# Nanobody design against a bacterial HPt domain-containing protein

The target is a bacterial HPt domain-containing protein: MDASSNAKVQPGKIVTRIDEIDTTIEVRFSDPVDPVMLSQFLSLGEVAADQLDQLAEVGHTLKNAQRCVTTADKSALDALAQQLTHSALKIGAPKLLSSAIEIQGLARIGDFRTAAELLGRMEVELVEVRAHYS

The starting binder is a nanobody, numbered sequentially along its chain: QVQLVESGGGLVQPGGSLRLSCAASGFNLNDYVIYWVRQAPGKGPEWLSHMVVIFNITKYTDSVKGRFTISRDNAKNTLYLQMNSLKPDDTAVYYCVADPLLNFDNYYWGQGTQVTVSS

All structures and binding changes here are computational predictions, not measurements.

1. Q: The first trial combines V52T, I54Y and D105E. In the starting binder, V52 rests on target I101, I54 touches target I18 and I25 and pairs with the latter's backbone, and D105 has no stable partner. Does predicted binding drop? A: Yes, sharply. The variant cannot be placed reliably, so contacts offer no explanation. The starting design remains the parent, the best design so far.

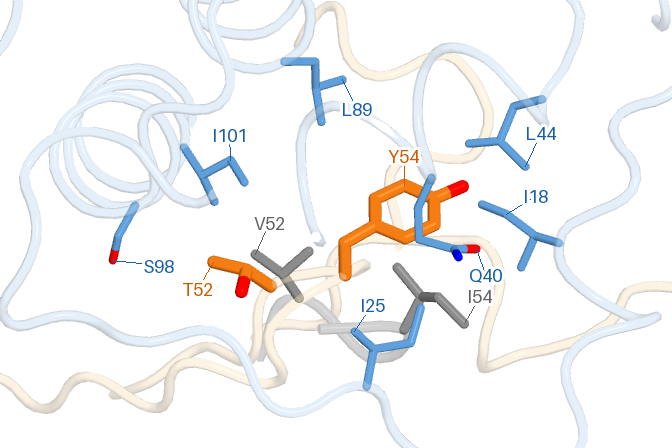
I54Y and V52T are overlaid on the parent's pose near target I18, I25 and I101, with old side chains gray, new ones orange and target residues blue. Here and below, any dashes link polar atoms that lie close in one sampled model; only those that persist from model to model count as bonds in the text.

2. Q: V52I and I54L alter the same contacts with target I101, I18 and I25, while F104Y changes a ring lying against target Q82 and H86. What is the predicted verdict? A: Beneficial, and this becomes the parent. In a shifted pose, binder I52 reaches target L97, S98 and I101, L54 only grazes target I21 and I25, and Y104 has no consistent contact. The larger I52 may fill space better, but no swap is isolated.

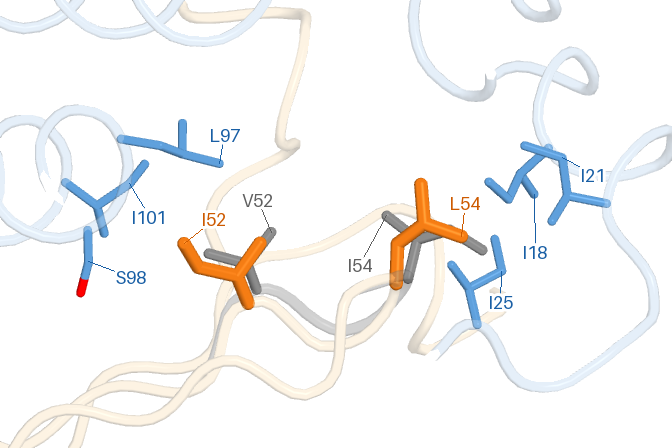
I54L and V52I appear with target I18, I25, L97 and I101.

3. Q: D31H replaces a CDR1 aspartate that touches target I18. Is the swap predicted to be beneficial, detrimental or neutral? A: Neutral, so the parent stays. The pose shifts, and the histidine hydrogen-bonds to the target backbone at I18 and I21 while touching I18 and D19. These added contacts bring no evident advantage here.

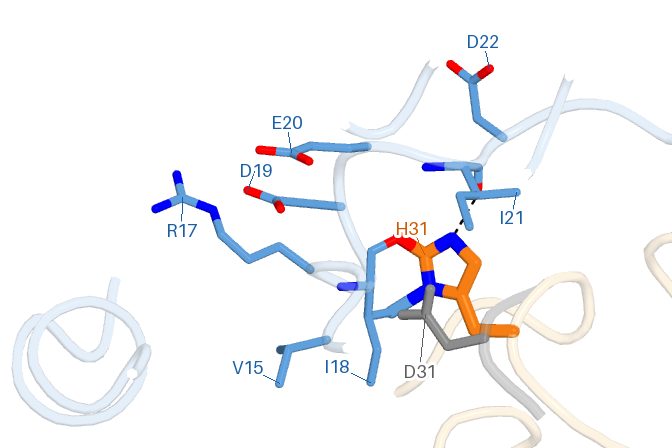
D31H is shown beside target I18, D19 and I21.

4. Q: F27Y adds a hydroxyl to a CDR1 ring with no lasting target contact. Is the binder expected to stick better? A: No, predicted binding stays roughly where it was, and the parent is kept. Although the pose shifts, the tyrosine also finds no partner, probably explaining the indifference.

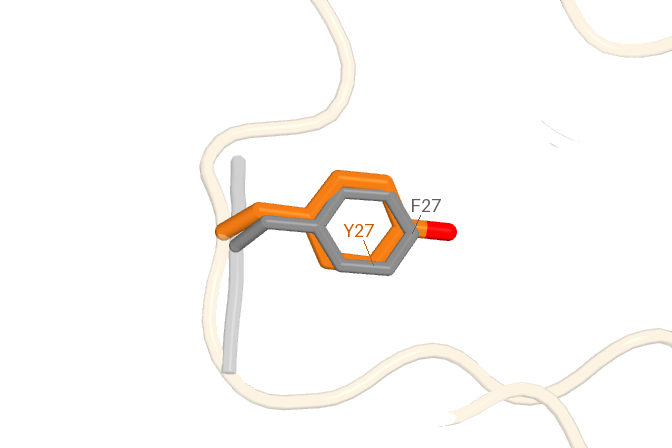
F27Y is shown with the parent overlaid on the new pose and no target residue close enough to draw.

5. Q: Y32N, N56D and L102H come together. Binder Y32 touches target I14, N56 brushes target I25 and E26, and L102 sits against target F41 and L44. Is the variant predicted to bind less well than the parent? A: Yes, far less well, and it is dropped. In a different pose, binder N32 has no stable contact, D56 meets target K13, and H102 skims target F41, E46 and H86. Lost hydrophobic packing is a plausible cause, though the swaps cannot be separated.

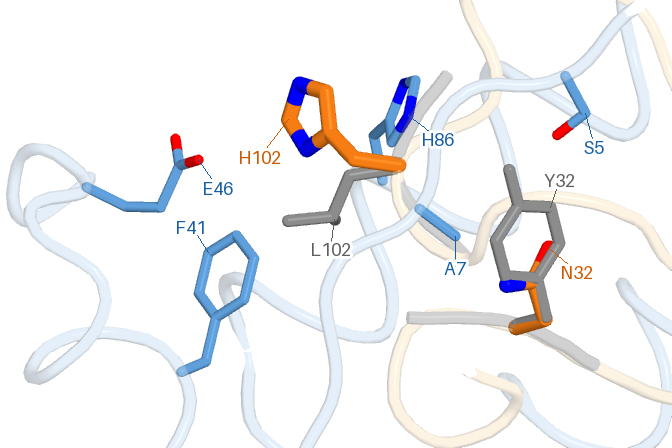
L102H and Y32N appear near target F41, E46 and H86, with the parent overlaid on the new pose.

6. Q: This trial makes F55Y, L101I and Y104F. Binder F55 nestles among target V27, M37, Q40, L89 and L97, L101 grazes target T85, and Y104 lacks a regular partner. Which is predicted to bind more strongly, variant or parent? A: The parent, which stays. The pose shifts: binder Y55 loses target V27, I101 brushes target T85 and L89, and F104 meets target Q82 and T85. A hydroxyl may suit the largely nonpolar pocket poorly, but it is not tested alone.

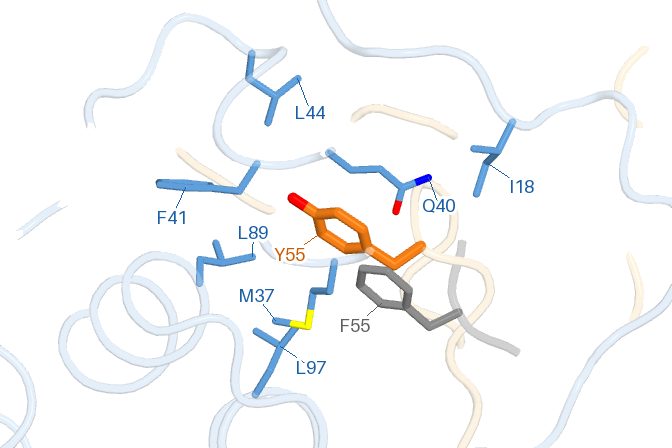
F55Y is shown among target M37, Q40, L89 and L97.

7. Q: D31H returns alongside I57F. Binder D31 touches target I18, and I57, in CDR2, lies against target V27, F29 and P94. Does predicted binding drop? A: No, it climbs, and both swaps carry forward. Binder H31 again bonds to the target backbone, and F57 covers target F29 and S98. As the pose shifts, binder I52 and F55 also reach target F29, N30 bonds to target I21's backbone, and K59 loses its packing against target E102. Since D31H alone is neutral, the new ring probably matters, perhaps by completing a hydrophobic cluster around target F29.

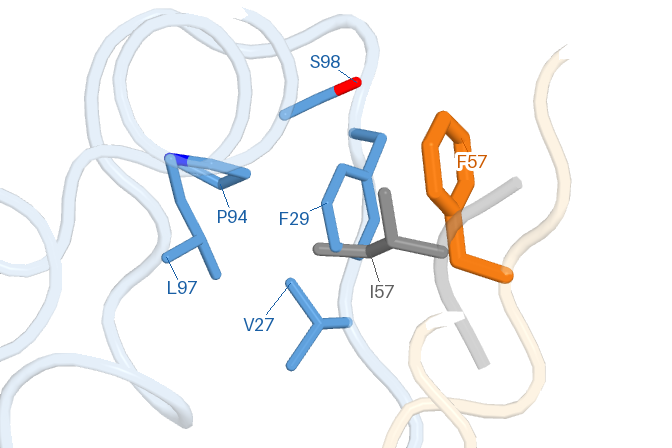
I57F appears with target V27, F29, P94 and S98.

8. Q: H50Y, Y104T and Y107I are combined. In the current parent, H50 contacts target I101 and E102, Y104 target Q82 and H86, and Y107 target R108. What is the computed verdict? A: Strongly detrimental, so the parent stands. Binder Y50 adds hydrogen bonding to target S98, T104 scarcely reaches target Q82, and I107 still meets target R108. Crowding at position 50 or the loss of CDR3 rings could be responsible.

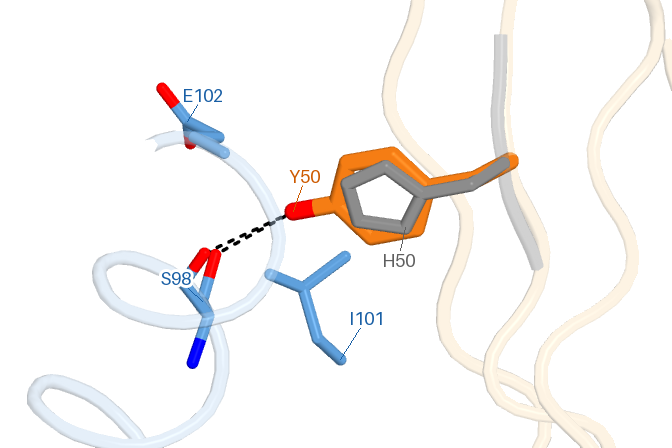
H50Y appears with target S98, I101 and E102, with the parent overlaid on the new pose.

9. Q: H31Y replaces the histidine bonded to the backbone of target I18 and I21, and F57I removes the ring on target F29 and S98. Is the predicted effect beneficial, detrimental or neutral? A: Detrimental, and neither swap is kept. In a shifted pose, binder Y31 touches only target V15. Binder I57 retains target F29, but binder I52 and F55 lose it. Both the missing bonds and a looser cluster may contribute.

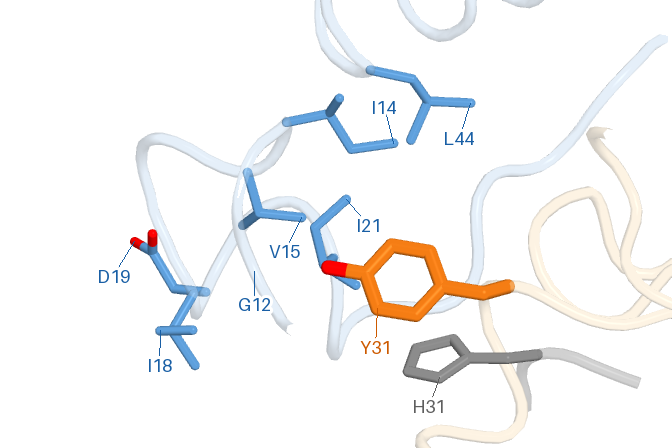
H31Y is shown near target V15, I18, D19 and I21.

10. Q: H50Q and I52F both alter CDR2, where H50 touches target I101 and E102 and I52 fits against target F29, L97 and I101. Do they improve modelled binding? A: No, they make it much worse, and the parent remains. No dependable pose emerges, so the idea that phenylalanine overfills this spot is only a guess.

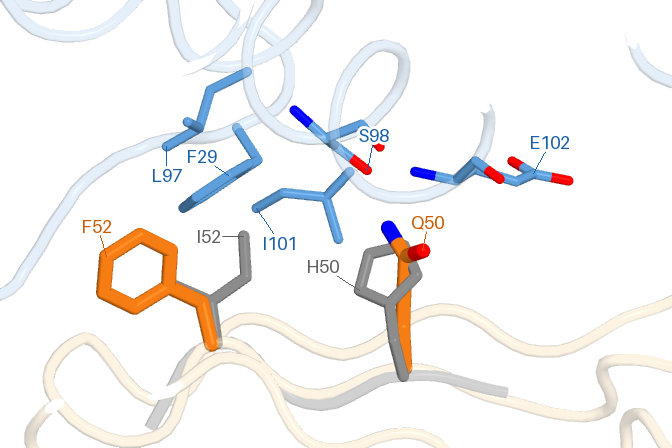
I52F and H50Q are overlaid on the parent's pose beside target F29, L97, I101 and E102.

11. Q: L54I changes a CDR2 leucine that now lies against target I18, I21 and I25 and shares a backbone hydrogen bond with I25. Is the variant expected to bind less well? A: No, about as well, and the parent keeps its leucine. Isoleucine preserves all these contacts, suggesting that either branched hydrophobic shape fits.

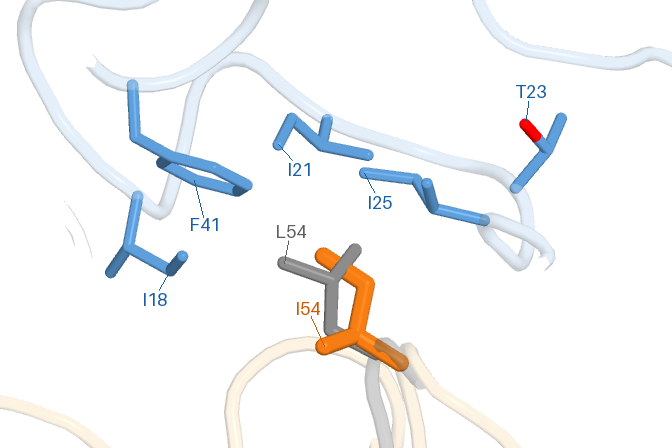
L54I is shown among target I18, I21 and I25.

12. Q: N30L replaces a CDR1 asparagine that hydrogen-bonds to the backbone of target I21 and T23. Which has the stronger predicted binding, variant or parent? A: The variant, which becomes the parent. The leucine lies along target D22, T23 and T24, and binder L102 gains contact with target H86. Covering this loop may be worth more than hydrogen bonds that water can also supply.

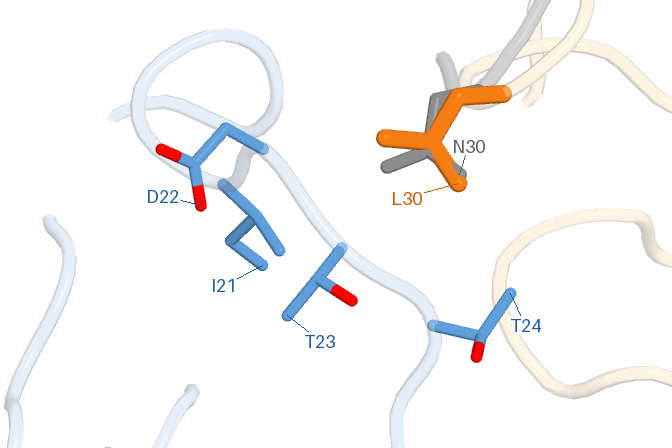
N30L appears beside target I21, D22, T23 and T24.

13. Q: L54S puts a small polar residue in place of the leucine against target I18, I21 and I25. Does computed binding drop? A: Yes, steeply, and the swap is discarded. Serine keeps the backbone bond to target I25 but loses the packing, implying that this bond cannot replace a hydrophobic side chain.

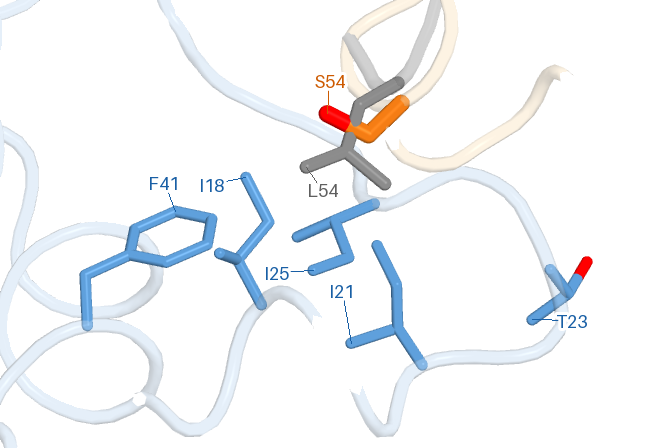
L54S is shown among target I18, I21 and I25.

14. Q: F55N, F57L and N103Y arrive together. Binder F55 contacts target I25, V27, F29, M37, F41, L89 and L97, F57 covers target F29 and S98, and N103 touches target Q82. What is the predicted verdict? A: Strongly detrimental, leaving the parent unchanged. The pose is too uncertain to assign contacts. Losing the pocket-filling F55 is a likely factor, though not an isolated one.

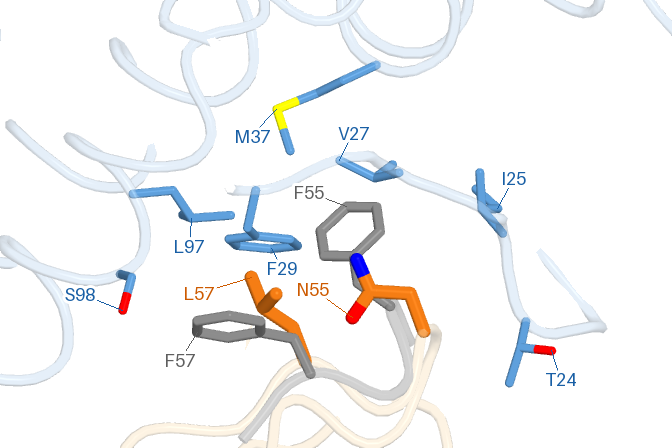
F55N and F57L are overlaid on the parent's pose near target V27, F29, M37 and L97.

15. Q: F57D exchanges the ring on target F29 and S98 for a carboxylate. Which label fits the prediction: beneficial, detrimental or neutral? A: Detrimental by a wide margin, so the parent stays. Aspartate touches target F29 and hydrogen-bonds to target S98, but the pose shifts and binder L30 and H31 lose some loop contacts. A charge probably suits this hydrophobic cluster poorly.

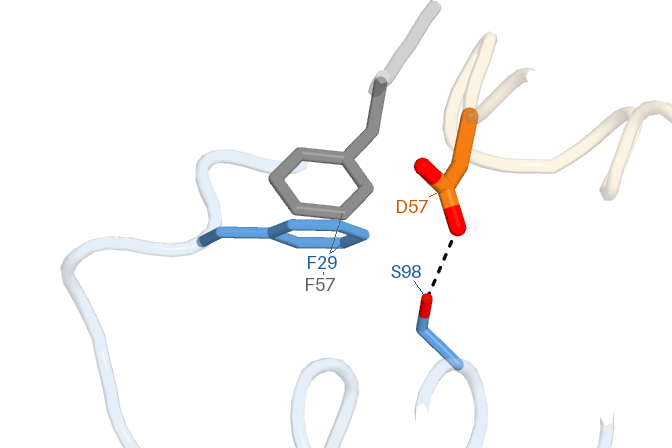
D57, introduced by F57D, appears with target F29 and S98.

16. Q: H31D restores aspartate where histidine touches target I18 and D19 and bonds to the target backbone at I18 and I21. Is the binder predicted to stick better? A: No, it fares worse, and histidine stays. Aspartate keeps only the packing against target I18. Its side chain cannot donate hydrogen bonds and may be repelled by the acidic loop. Given the tie in trial 3, histidine's advantage seems to depend on the other swaps now present.

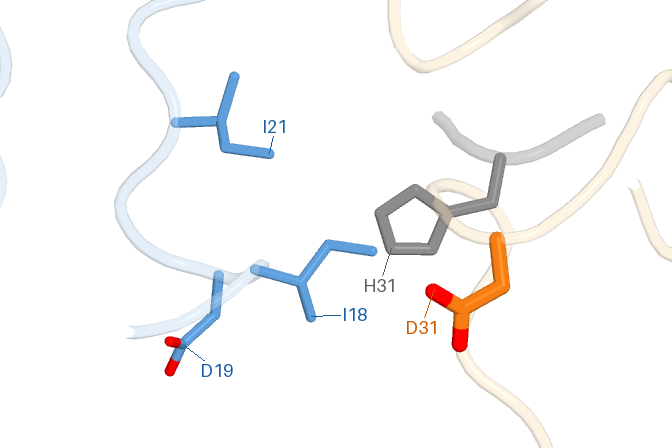
H31D is shown beside target I18, D19 and I21.

The best design comes from trial 12, carries N30L, D31H, V52I, I54L, I57F and F104Y, and is predicted to bind far better than the start: QVQLVESGGGLVQPGGSLRLSCAASGFNLLHYVIYWVRQAPGKGPEWLSHMIVLFNFTKYTDSVKGRFTISRDNAKNTLYLQMNSLKPDDTAVYYCVADPLLNYDNYYWGQGTQVTVSS

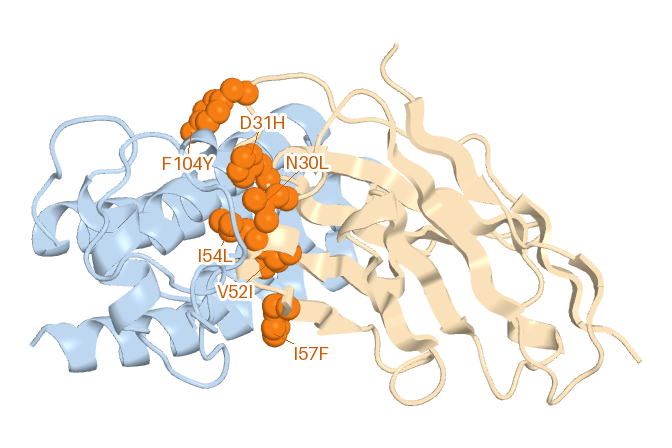
The final complex shows the target in pale blue, the binder in pale orange and the side chains that differ from the start as orange spheres.

The predictions favor a hydrophobic CDR2 on the binder: leucine or isoleucine at 54 against target I18, I21 and I25, and isoleucine at 52 with phenylalanines at 55 and 57 around target F29. In CDR1 they favor leucine at 30 and, in this setting, histidine at 31 to bond with the target backbone. Binder L102 adds nonpolar packing, and binder K59 and D99 form salt bridges with target E102 and R108, though none of these is tested alone. The clearest things to avoid are serine at 54 and aspartate at 57, even though both make hydrogen bonds. More polar residues at 55 or 102 and replacements for binder H50 also look unfavorable, but only on the evidence of combined swaps.